The target was an acyl-CoA thioester hydrolase from Alphaproteobacteria.

Target sequence: MTERLPPLPHAAYAWHYETAPRWADSDIYGHVNNVTYLSYFDTAMNIALVEHGALDLSASASAPIGLVVQNGAQFFREITFPASLSVGVRIEAIGRTSLTWGFGLFDLGAGACAARGRIVHVYVDRASRRPTPLTAELRHCAEALFRDPANDTEETS

Starting minibinder sequence: MIYIKTRRTDDEIKRRLAKELRKAIREGKYDGPYVVETLGEDGNVIDVSNYLRENPEAFLEWLEEAEQ

Modelled complex:
Amino acid sequence: MTERLPPLPHAAYAWHYETAPRWADSDIYGHVNNVTYLSYFDTAMNIALVEHGALDLSASASAPIGLVVQNGAQFFREITFPASLSVGVRIEAIGRTSLTWGFGLFDLGAGACAARGRIVHVYVDRASRRPTPLTAELRHCAEALFRDPANDTEETS
Amino acid sequence: MIYIKTRRTDDEIKRRLAKELRKAIREGKYDGPYVVETLGEDGNVIDVSNYLRENPEAFLEWLEEAEQ
């Protein structure tokens, strides 16, 4: 039997972003499609980067590009449209060229974690397309959001 | 796109994907992202993991770092 990672409390995450499903995210019964949870994580991650000065949307073509090399989610409960959601965001690992993001999707009406997510970026130089070390801005953002998964417990707040 | 349905752990899947990806890149035969769905006891999908290979060198570097 495959061992699953447990849902984590809201306090396990360093940064939180409130959002809501769109009608288009739902099936005809009002259930939010699980694949859409990945887009909520991706959006929250990019907003966190912008707010921490690690992603400049006006930046020239010289800045390194974060490429998604892996993402995923574990599903704990359904979300029914309409809903109020909170995305908990943290950095779980900081590599030489890579960042591992962790997420929790919280259904605020249900008072429960509906899903956990993960996104792995590898940063590459725009011209050479080869992996490149994290910029100072990315490293600073990552350090501010870092929460070591080794400290996780279901009872940790 | 390749879909894998499994009851194995994530680490087992990572090791298998790393081996298959290295082989495919050496042979010039890689065919897009892998999607891995983990099934629960009832056969329902309880976990999804996507491995994206738009830049094979970046992806392989990450896999090698993760193997430690």
């Amino acid at each position: 039997m495959t061992e699953r990672l447990p849902p984590l409390p809201h306090a396990a995450y360093a940064w939180h972003y409130e959002t809501a499903p769109r009608w288009a995210d739902s099936d005809i019964y009002g259930h939010v499609n699980n694949v859409t949870y990945l887009s909520y994580f991706d959006t929250a991650m990019n907003i966190a980067l912008v707010e921490h000065g690690a992603l400049d949307l006006s930046a020239s073509a010289s800045a390194p590009i974060g490429l998604v090399v892996q993402n995923g989610a574990q599903f704990f409960r359904e979300i029914t449209f309409p809903a109020s959601l909170s995305v908990g965001v943290r950095i779980e690992a900081i590599g030489r060229t890579s960042l591992t993001w962790g997420f929790g999707l919280f259904d605020l009406g249900a008072g429960a974690c509906a899903a956990r997510g993960r996104i792995v970026h590898v940063y590459v130089d725009r011209a050479s397309r080869r992996p490149t070390p994290l910029t100072a801005e990315l490293r600073h953002c990552a350090e501010a959001l870092f929460r070591d998964p080794a400290n996780d417990t279901e009872e940790t707040s | 796109m390749i879909y894998i349905k499994t009851r194995r752990t994530d680490d087992e899947i990572k090791r298998r994907l790393a081996k298959e990806l290295r082989k495919a890149i050496r042979e010039g035969k890689y065919d897009g992202p892998y999607v891995v769905e983990t099934l629960g006891e009832d056969g329902n999908v309880i976990d999804v993991s996507n491995y994206l290979r738009e830049n094979p060198e970046a992806f392989l570097e990450w896999l090698e770092e993760a193997e430690q």

Every structure and every verdict on binding here was computed, not measured.

The first mutant combined V48L, in the binder's third strand, with A58S, in its second helix. V48 had paired backbones with target A73 and rested on target F75, while A58 touched target V122. Together the mutations rendered the binder less sticky in the model, so the starting design remained the parent sequence. No reliable pose emerged, and neither change could be blamed alone.

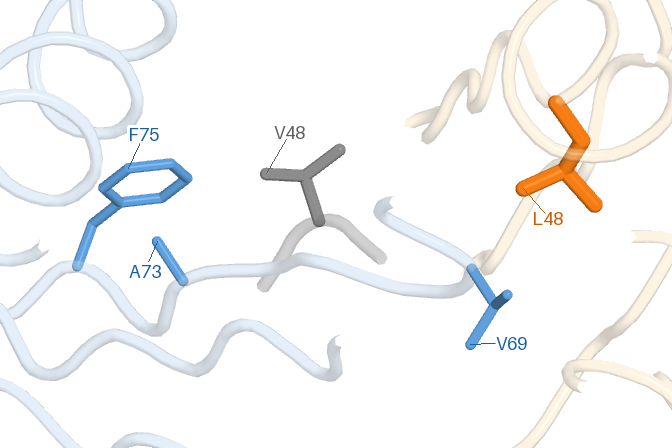
V48L overlaid on the parent pose near target V69, A73 and F75, with the old side chain gray, the new one orange and target residues blue. Each close-up shows one of several predicted models, with close polar atoms joined by dashes; only those that persist from model to model count as bonds in the text.

F59K and E61G both altered the second helix, where F59 lay against target V69, and E61 formed a salt bridge with target R96 and touched target P131. This mutant was predicted to bind more loosely. Its placement was uncertain, but a charge beside a hydrophobic patch, a missing salt bridge and a helix-loosening glycine were all plausible costs.

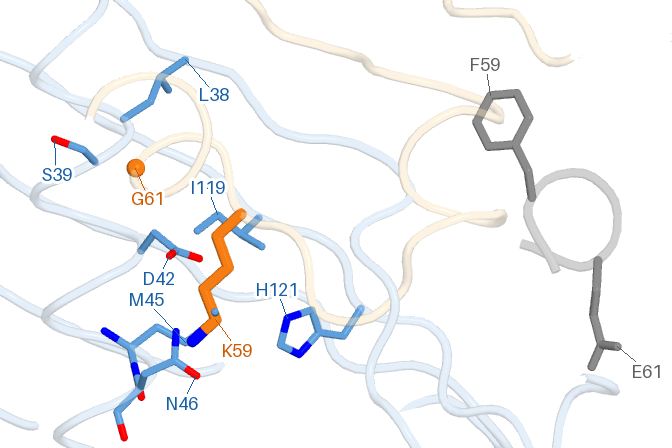
F59K and E61G overlaid on the parent pose, with target L38, M45, I119 and H121.

Next, F59Y added a hydroxyl to the ring beside target V69, and E41I replaced a loop glutamate that had no steady partner. The pair tended to worsen predicted binding. Without a dependable pose, the contacts offered no explanation.

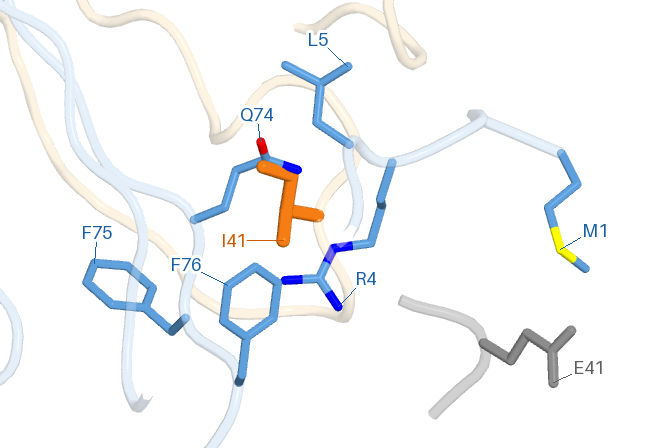
E41I overlaid on the parent pose near target M1, R4, L5 and Q74.

E41V changed that same unpartnered glutamate alone. The computed verdict was a setback, again with no settled pose. Both mutants with a branched hydrophobic residue here had lost ground, which suggested that the loop preferred a polar one.

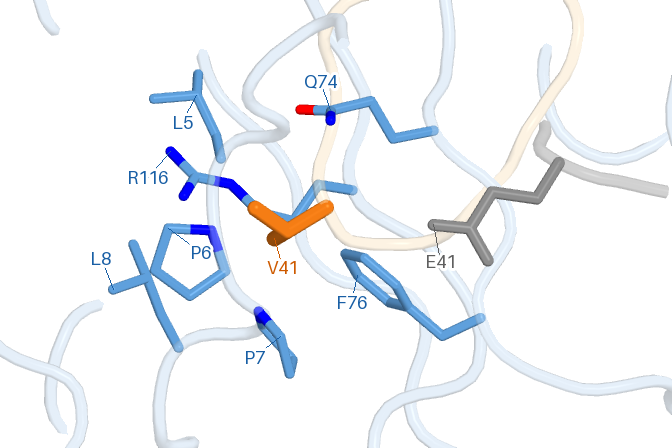
E41V overlaid on the parent pose near target L5, Q74, F76 and R116.

I46M altered a third-strand residue that leaned on target R4 and made backbone hydrogen bonds to target R4 and F75. In the model, it looked like a worse binder than the parent sequence. Its contacts were uncertain, though methionine may have supported the strand less well than beta-branched isoleucine.

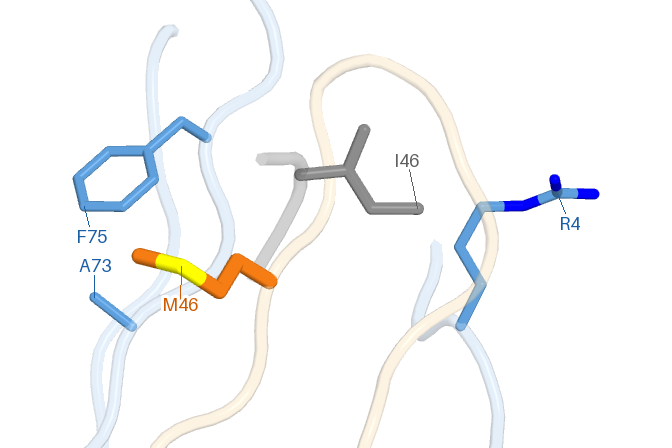
I46M with target R4, A73 and F75.

D47W and V48H came together, still on the starting design. D47 had touched target Q74, and V48 had met target A73 and F75. What the pair did was boost predicted binding, and this mutant became the parent sequence. W47 spread across target L5, G72, A73, Q74, G117 and R118, while H48 kept the valine's contacts. Binder Y51 gained a hydrogen bond to target Q70 and binder E65 bonded to target T97, although binder I46 lost its backbone bonds. The target's glycines probably left room for a broad, flat ring, but neither mutation was tested alone.

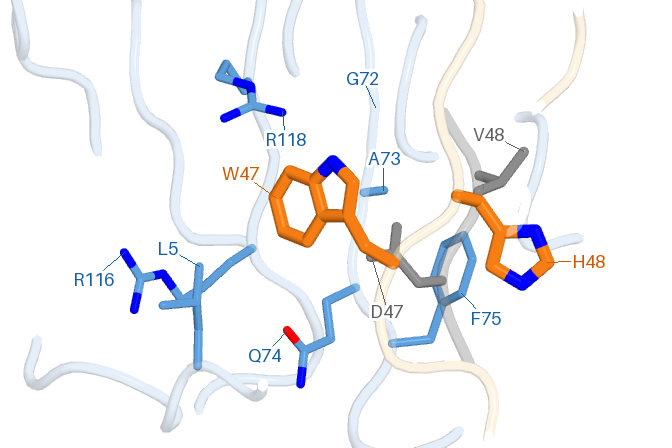
D47W and V48H with target L5, G72, A73, Q74, F75 and R118.

In the new parent sequence, binder loop residue D42 formed a salt bridge with target R4, and H48 sat against target A73 and F75. Mutating both, as D42E and H48Y, made the modelled binder far less sticky. It could not be placed with confidence, and either the longer acid or the larger ring might have been responsible.

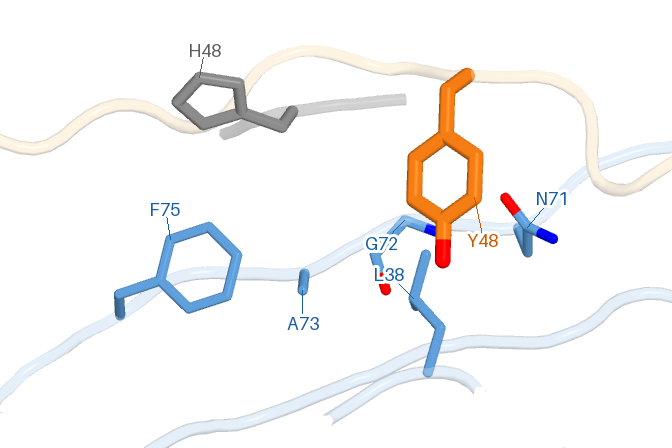
H48Y overlaid on the parent pose near target N71, A73 and F75.

I46H replaced the isoleucine that now rested on target E3 and R4. The mutant was expected to bind far more loosely, and it had no trustworthy pose. As with methionine, the loss of a branched, strand-favoring side chain was a possible cause.

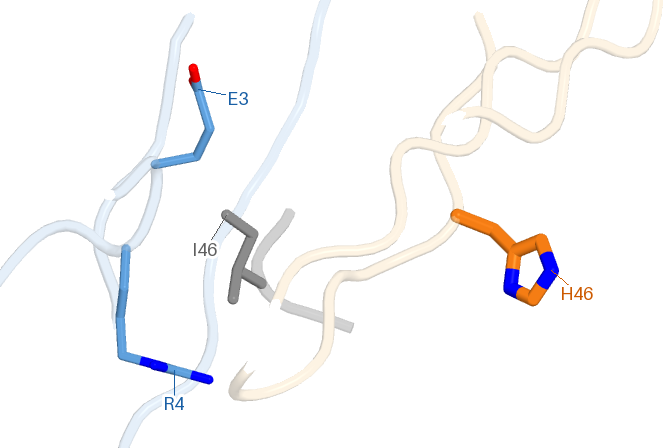
I46H overlaid on the parent pose beside target E3 and R4.

Farther along the strand, L52Y changed a leucine that touched target V68 and V69 and paired with the latter's backbone. It tended to leave predicted binding alone and was not carried forward. Y52 kept those contacts and reached target N71 with a hydrogen bond, which perhaps only repaid the cost of displacing water from the polar groups.

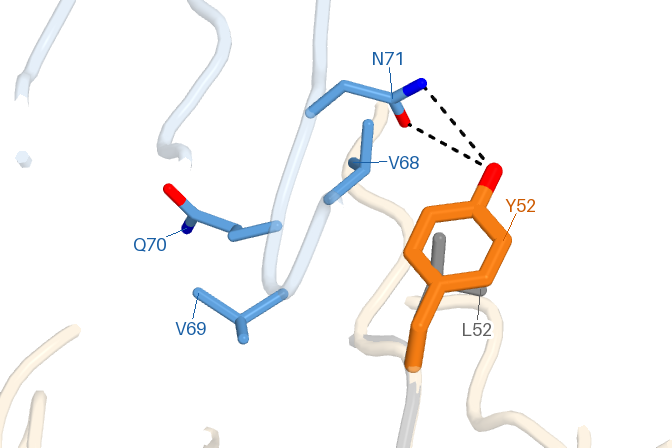
L52Y with target V68, V69, Q70 and N71.

H48I put an aliphatic side chain in place of the histidine by target A73 and F75. In sum, the prediction was a large setback, with no reliable pose. Valine had been accommodated in the starting design, so hydrophobicity alone seemed an unlikely explanation; isoleucine's extra bulk or its fit beside binder W47 may have mattered.

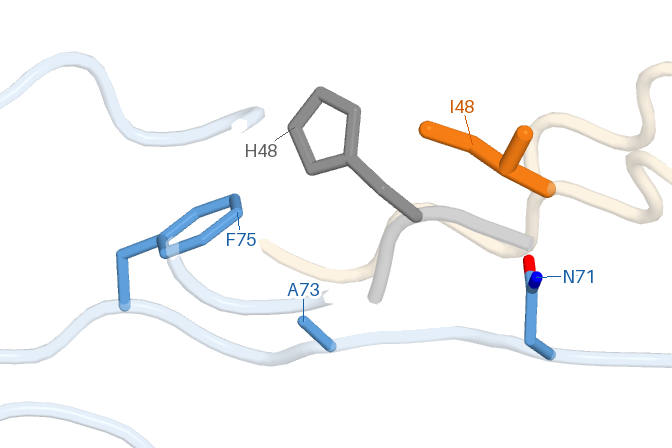
H48I overlaid on the parent pose near target N71, A73 and F75.

H48R exchanged the same ring on target F75 for a long, charged chain. This variant looked like a worse binder in the model. R48 kept the backbone bond to target A73 but left F75, while binder F59 settled against target V69. The compact histidine ring probably suited target F75 better.

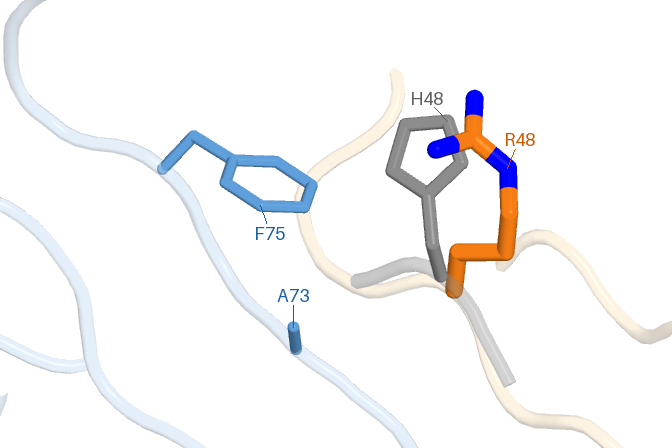
H48R with target A73 and F75.

D42T removed the binder's loop charge opposite target R4. Its effect was to reduce predicted binding sharply. No dependable pose was found, but threonine could not have kept the salt bridge. The earlier result with glutamate hinted that length mattered too, although that mutant carried a second change.

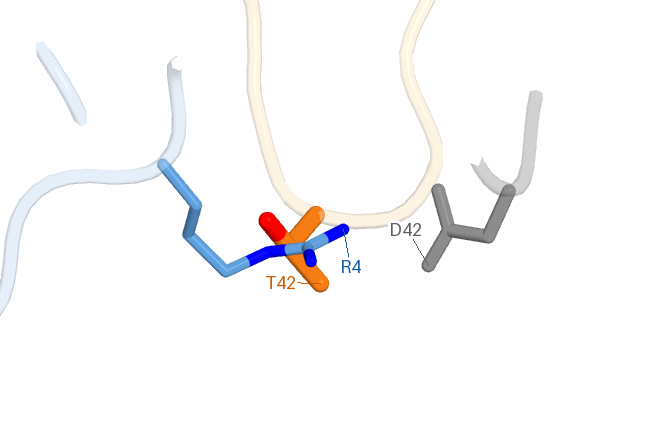
D42T overlaid on the parent pose beside target R4.

H48L tried leucine at the site facing target A73 and F75. It rendered the binder far less sticky by prediction and left its placement unresolved. Every replacement of H48 had now fared worse, suggesting a need for a particular size and shape.

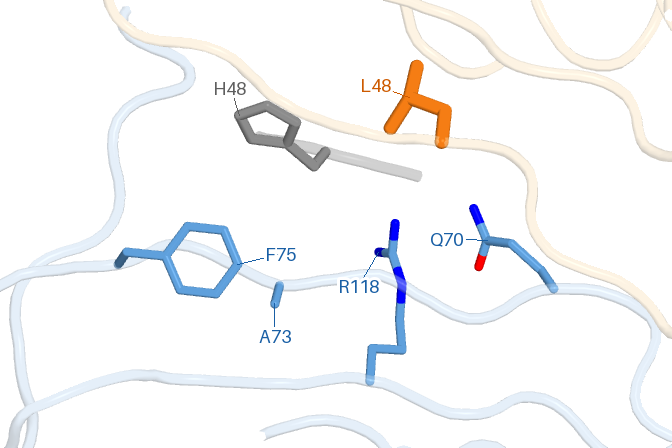
H48L overlaid on the parent pose near target Q70, A73, F75 and R118.

In the second helix, W62Y shrank a ring that covered target V69, Q70, V120 and V122. The mutant was computed to bind more loosely. Y62 still reached target V69 and V120 but lost the others, probably because tyrosine was too small to span the patch.

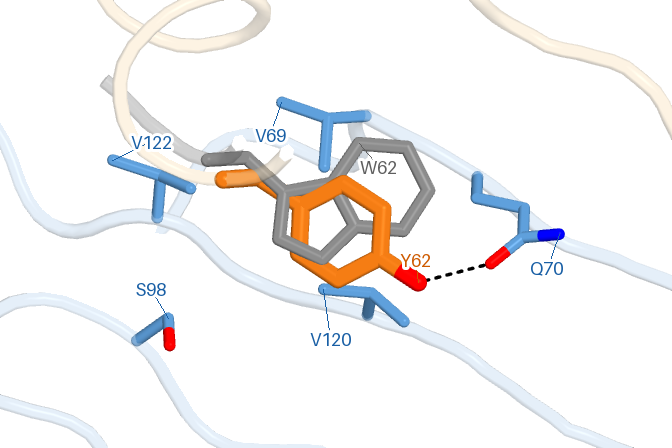
W62Y with target V69, Q70, V120 and V122.

One helical turn away, A58L enlarged the alanine facing target V122. This worsened predicted binding greatly, and no pose was convincing. The helix may have lain too close to the target's sheet to admit leucine, while the earlier serine mutant was consistent with a preference for a nonpolar group.

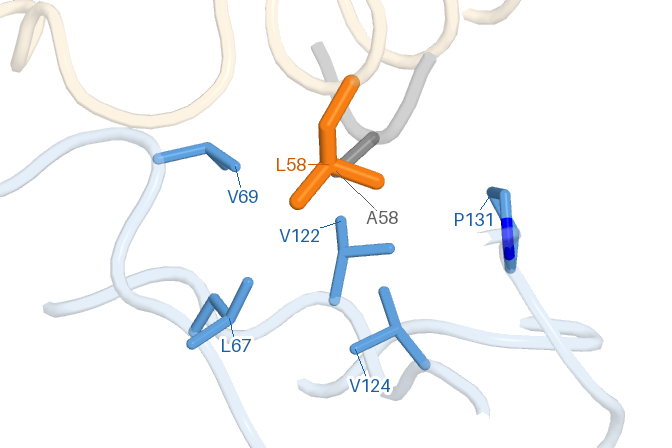
A58L with target L67, V69, V122, V124 and P131.

R8E reversed the charge of a binder loop residue that had no lasting target contact in the parent sequence. The computed verdict was an improvement, and the mutation was carried forward. E8 only grazed target M1 and T2, so direct contacts did not explain the gain; longer-range electrostatics may have contributed.

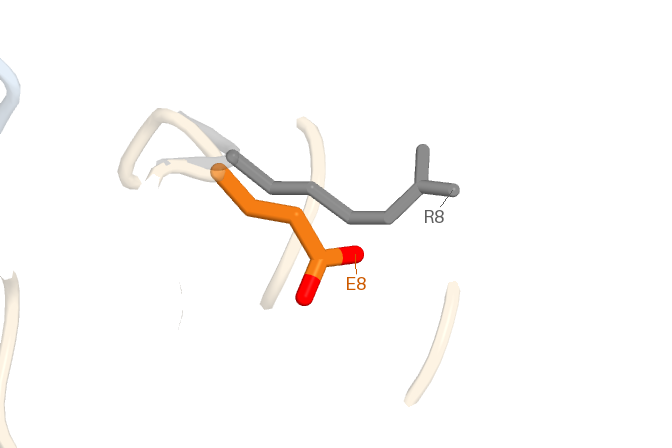
R8E, with no target residue close enough to be drawn.

F59L replaced a helix phenylalanine that by then only brushed target V69. The variant looked like a far better binder in the model and became the parent sequence. L59 sat against target V69, although binder T9, Y51 and W62 lost their respective contact with target T2, hydrogen bond to target Q70 and contact with target V122. Leucine probably fitted more easily than an aromatic ring while staying nonpolar, unlike the lysine tried earlier.

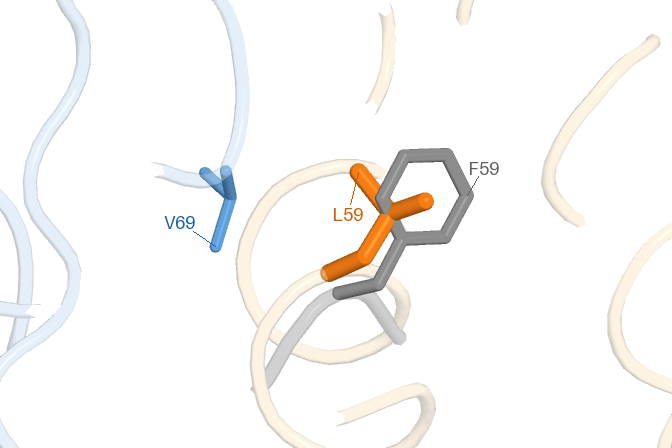
F59L with target V69.

S49T added a methyl group to a strand serine that skimmed target Q70, N71 and G72. What it did was reduce predicted binding. T49 pressed on target Q70 and binder W47 gained a hydrogen bond to target Q74, but binder H48 came away from target F75. The added bulk may have nudged the strand out of position.

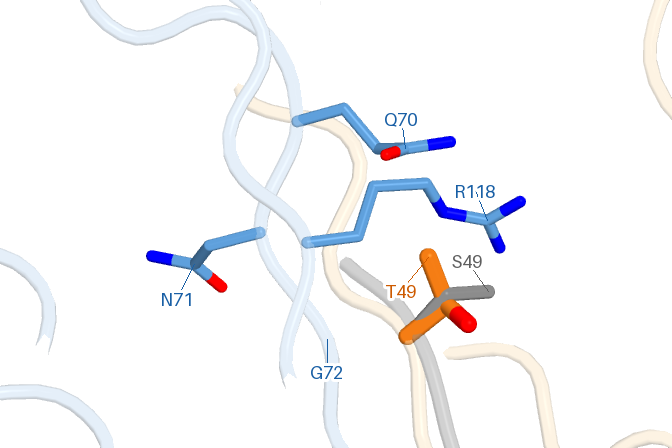
S49T with target Q70, N71, G72 and R118.

I46N and E57W changed opposite ends of the interface. I46 had rested on target T2, E3 and R4, while helix residue E57 touched target R130 and P131 and formed a salt bridge with the arginine. The pair made the modelled binder far less sticky. N46 bonded to the backbone of target E3 and still touched R4, W57 lay on target R130 without the salt bridge, and binder H48 again left target F75. Lost packing and lost charge pairing were both likely costs, but they could not be separated.

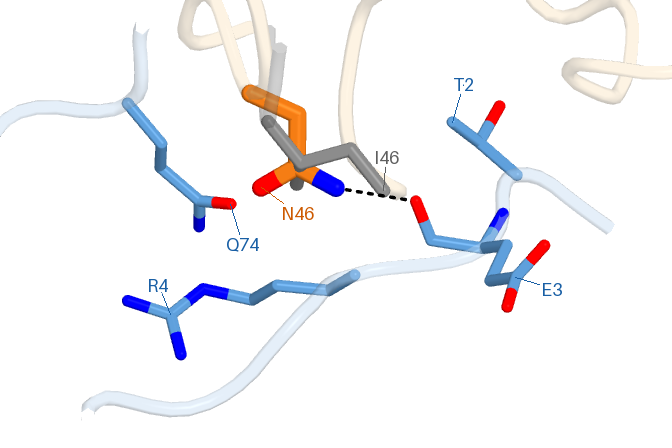
I46N with target T2, E3, R4 and Q74.

The best design overall carried R8E, D47W, V48H and F59L. It was predicted to bind far better than the start, with a confidently modelled interface.

Final sequence: MIYIKTRETDDEIKRRLAKELRKAIREGKYDGPYVVETLGEDGNVIWHSNYLRENPEALLEWLEEAEQ

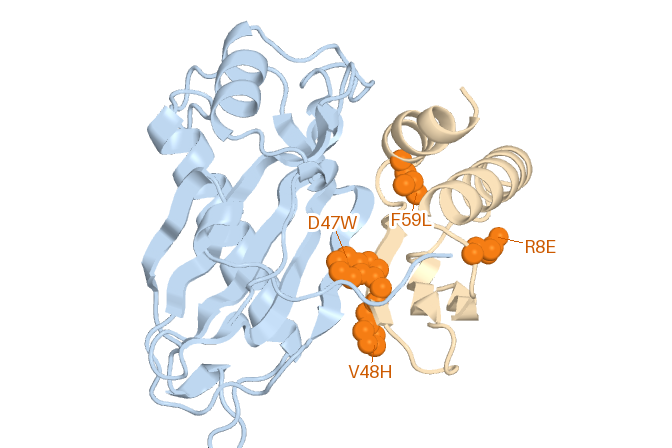
The final complex, with the target pale blue, the binder pale orange and the side chains of R8E, D47W, V48H and F59L as orange spheres.

The predictions favored a binder that extended the target's sheet, with H48, N50 and L52 pairing backbones with target A73, N71 and V69. Along that binder strand, they preferred isoleucine at 46, a broad tryptophan at 47 together with a compact histidine at 48, and a small serine at 49, while 52 accepted leucine or tyrosine. On the binder's helix, they favored tiny A58, aliphatic L59 and large W62 over the hydrophobic patch of target V69, V120 and V122.

Around the rim, the models favored acids: binder D10, E57 and E61 paired with target R118, R130 and R96, and E8, E41 and D42 were the preferred loop residues. The changes they argued against were removing those loop charges, adding bulk at binder 49 or 58, shrinking W62, and replacing I46 or H48.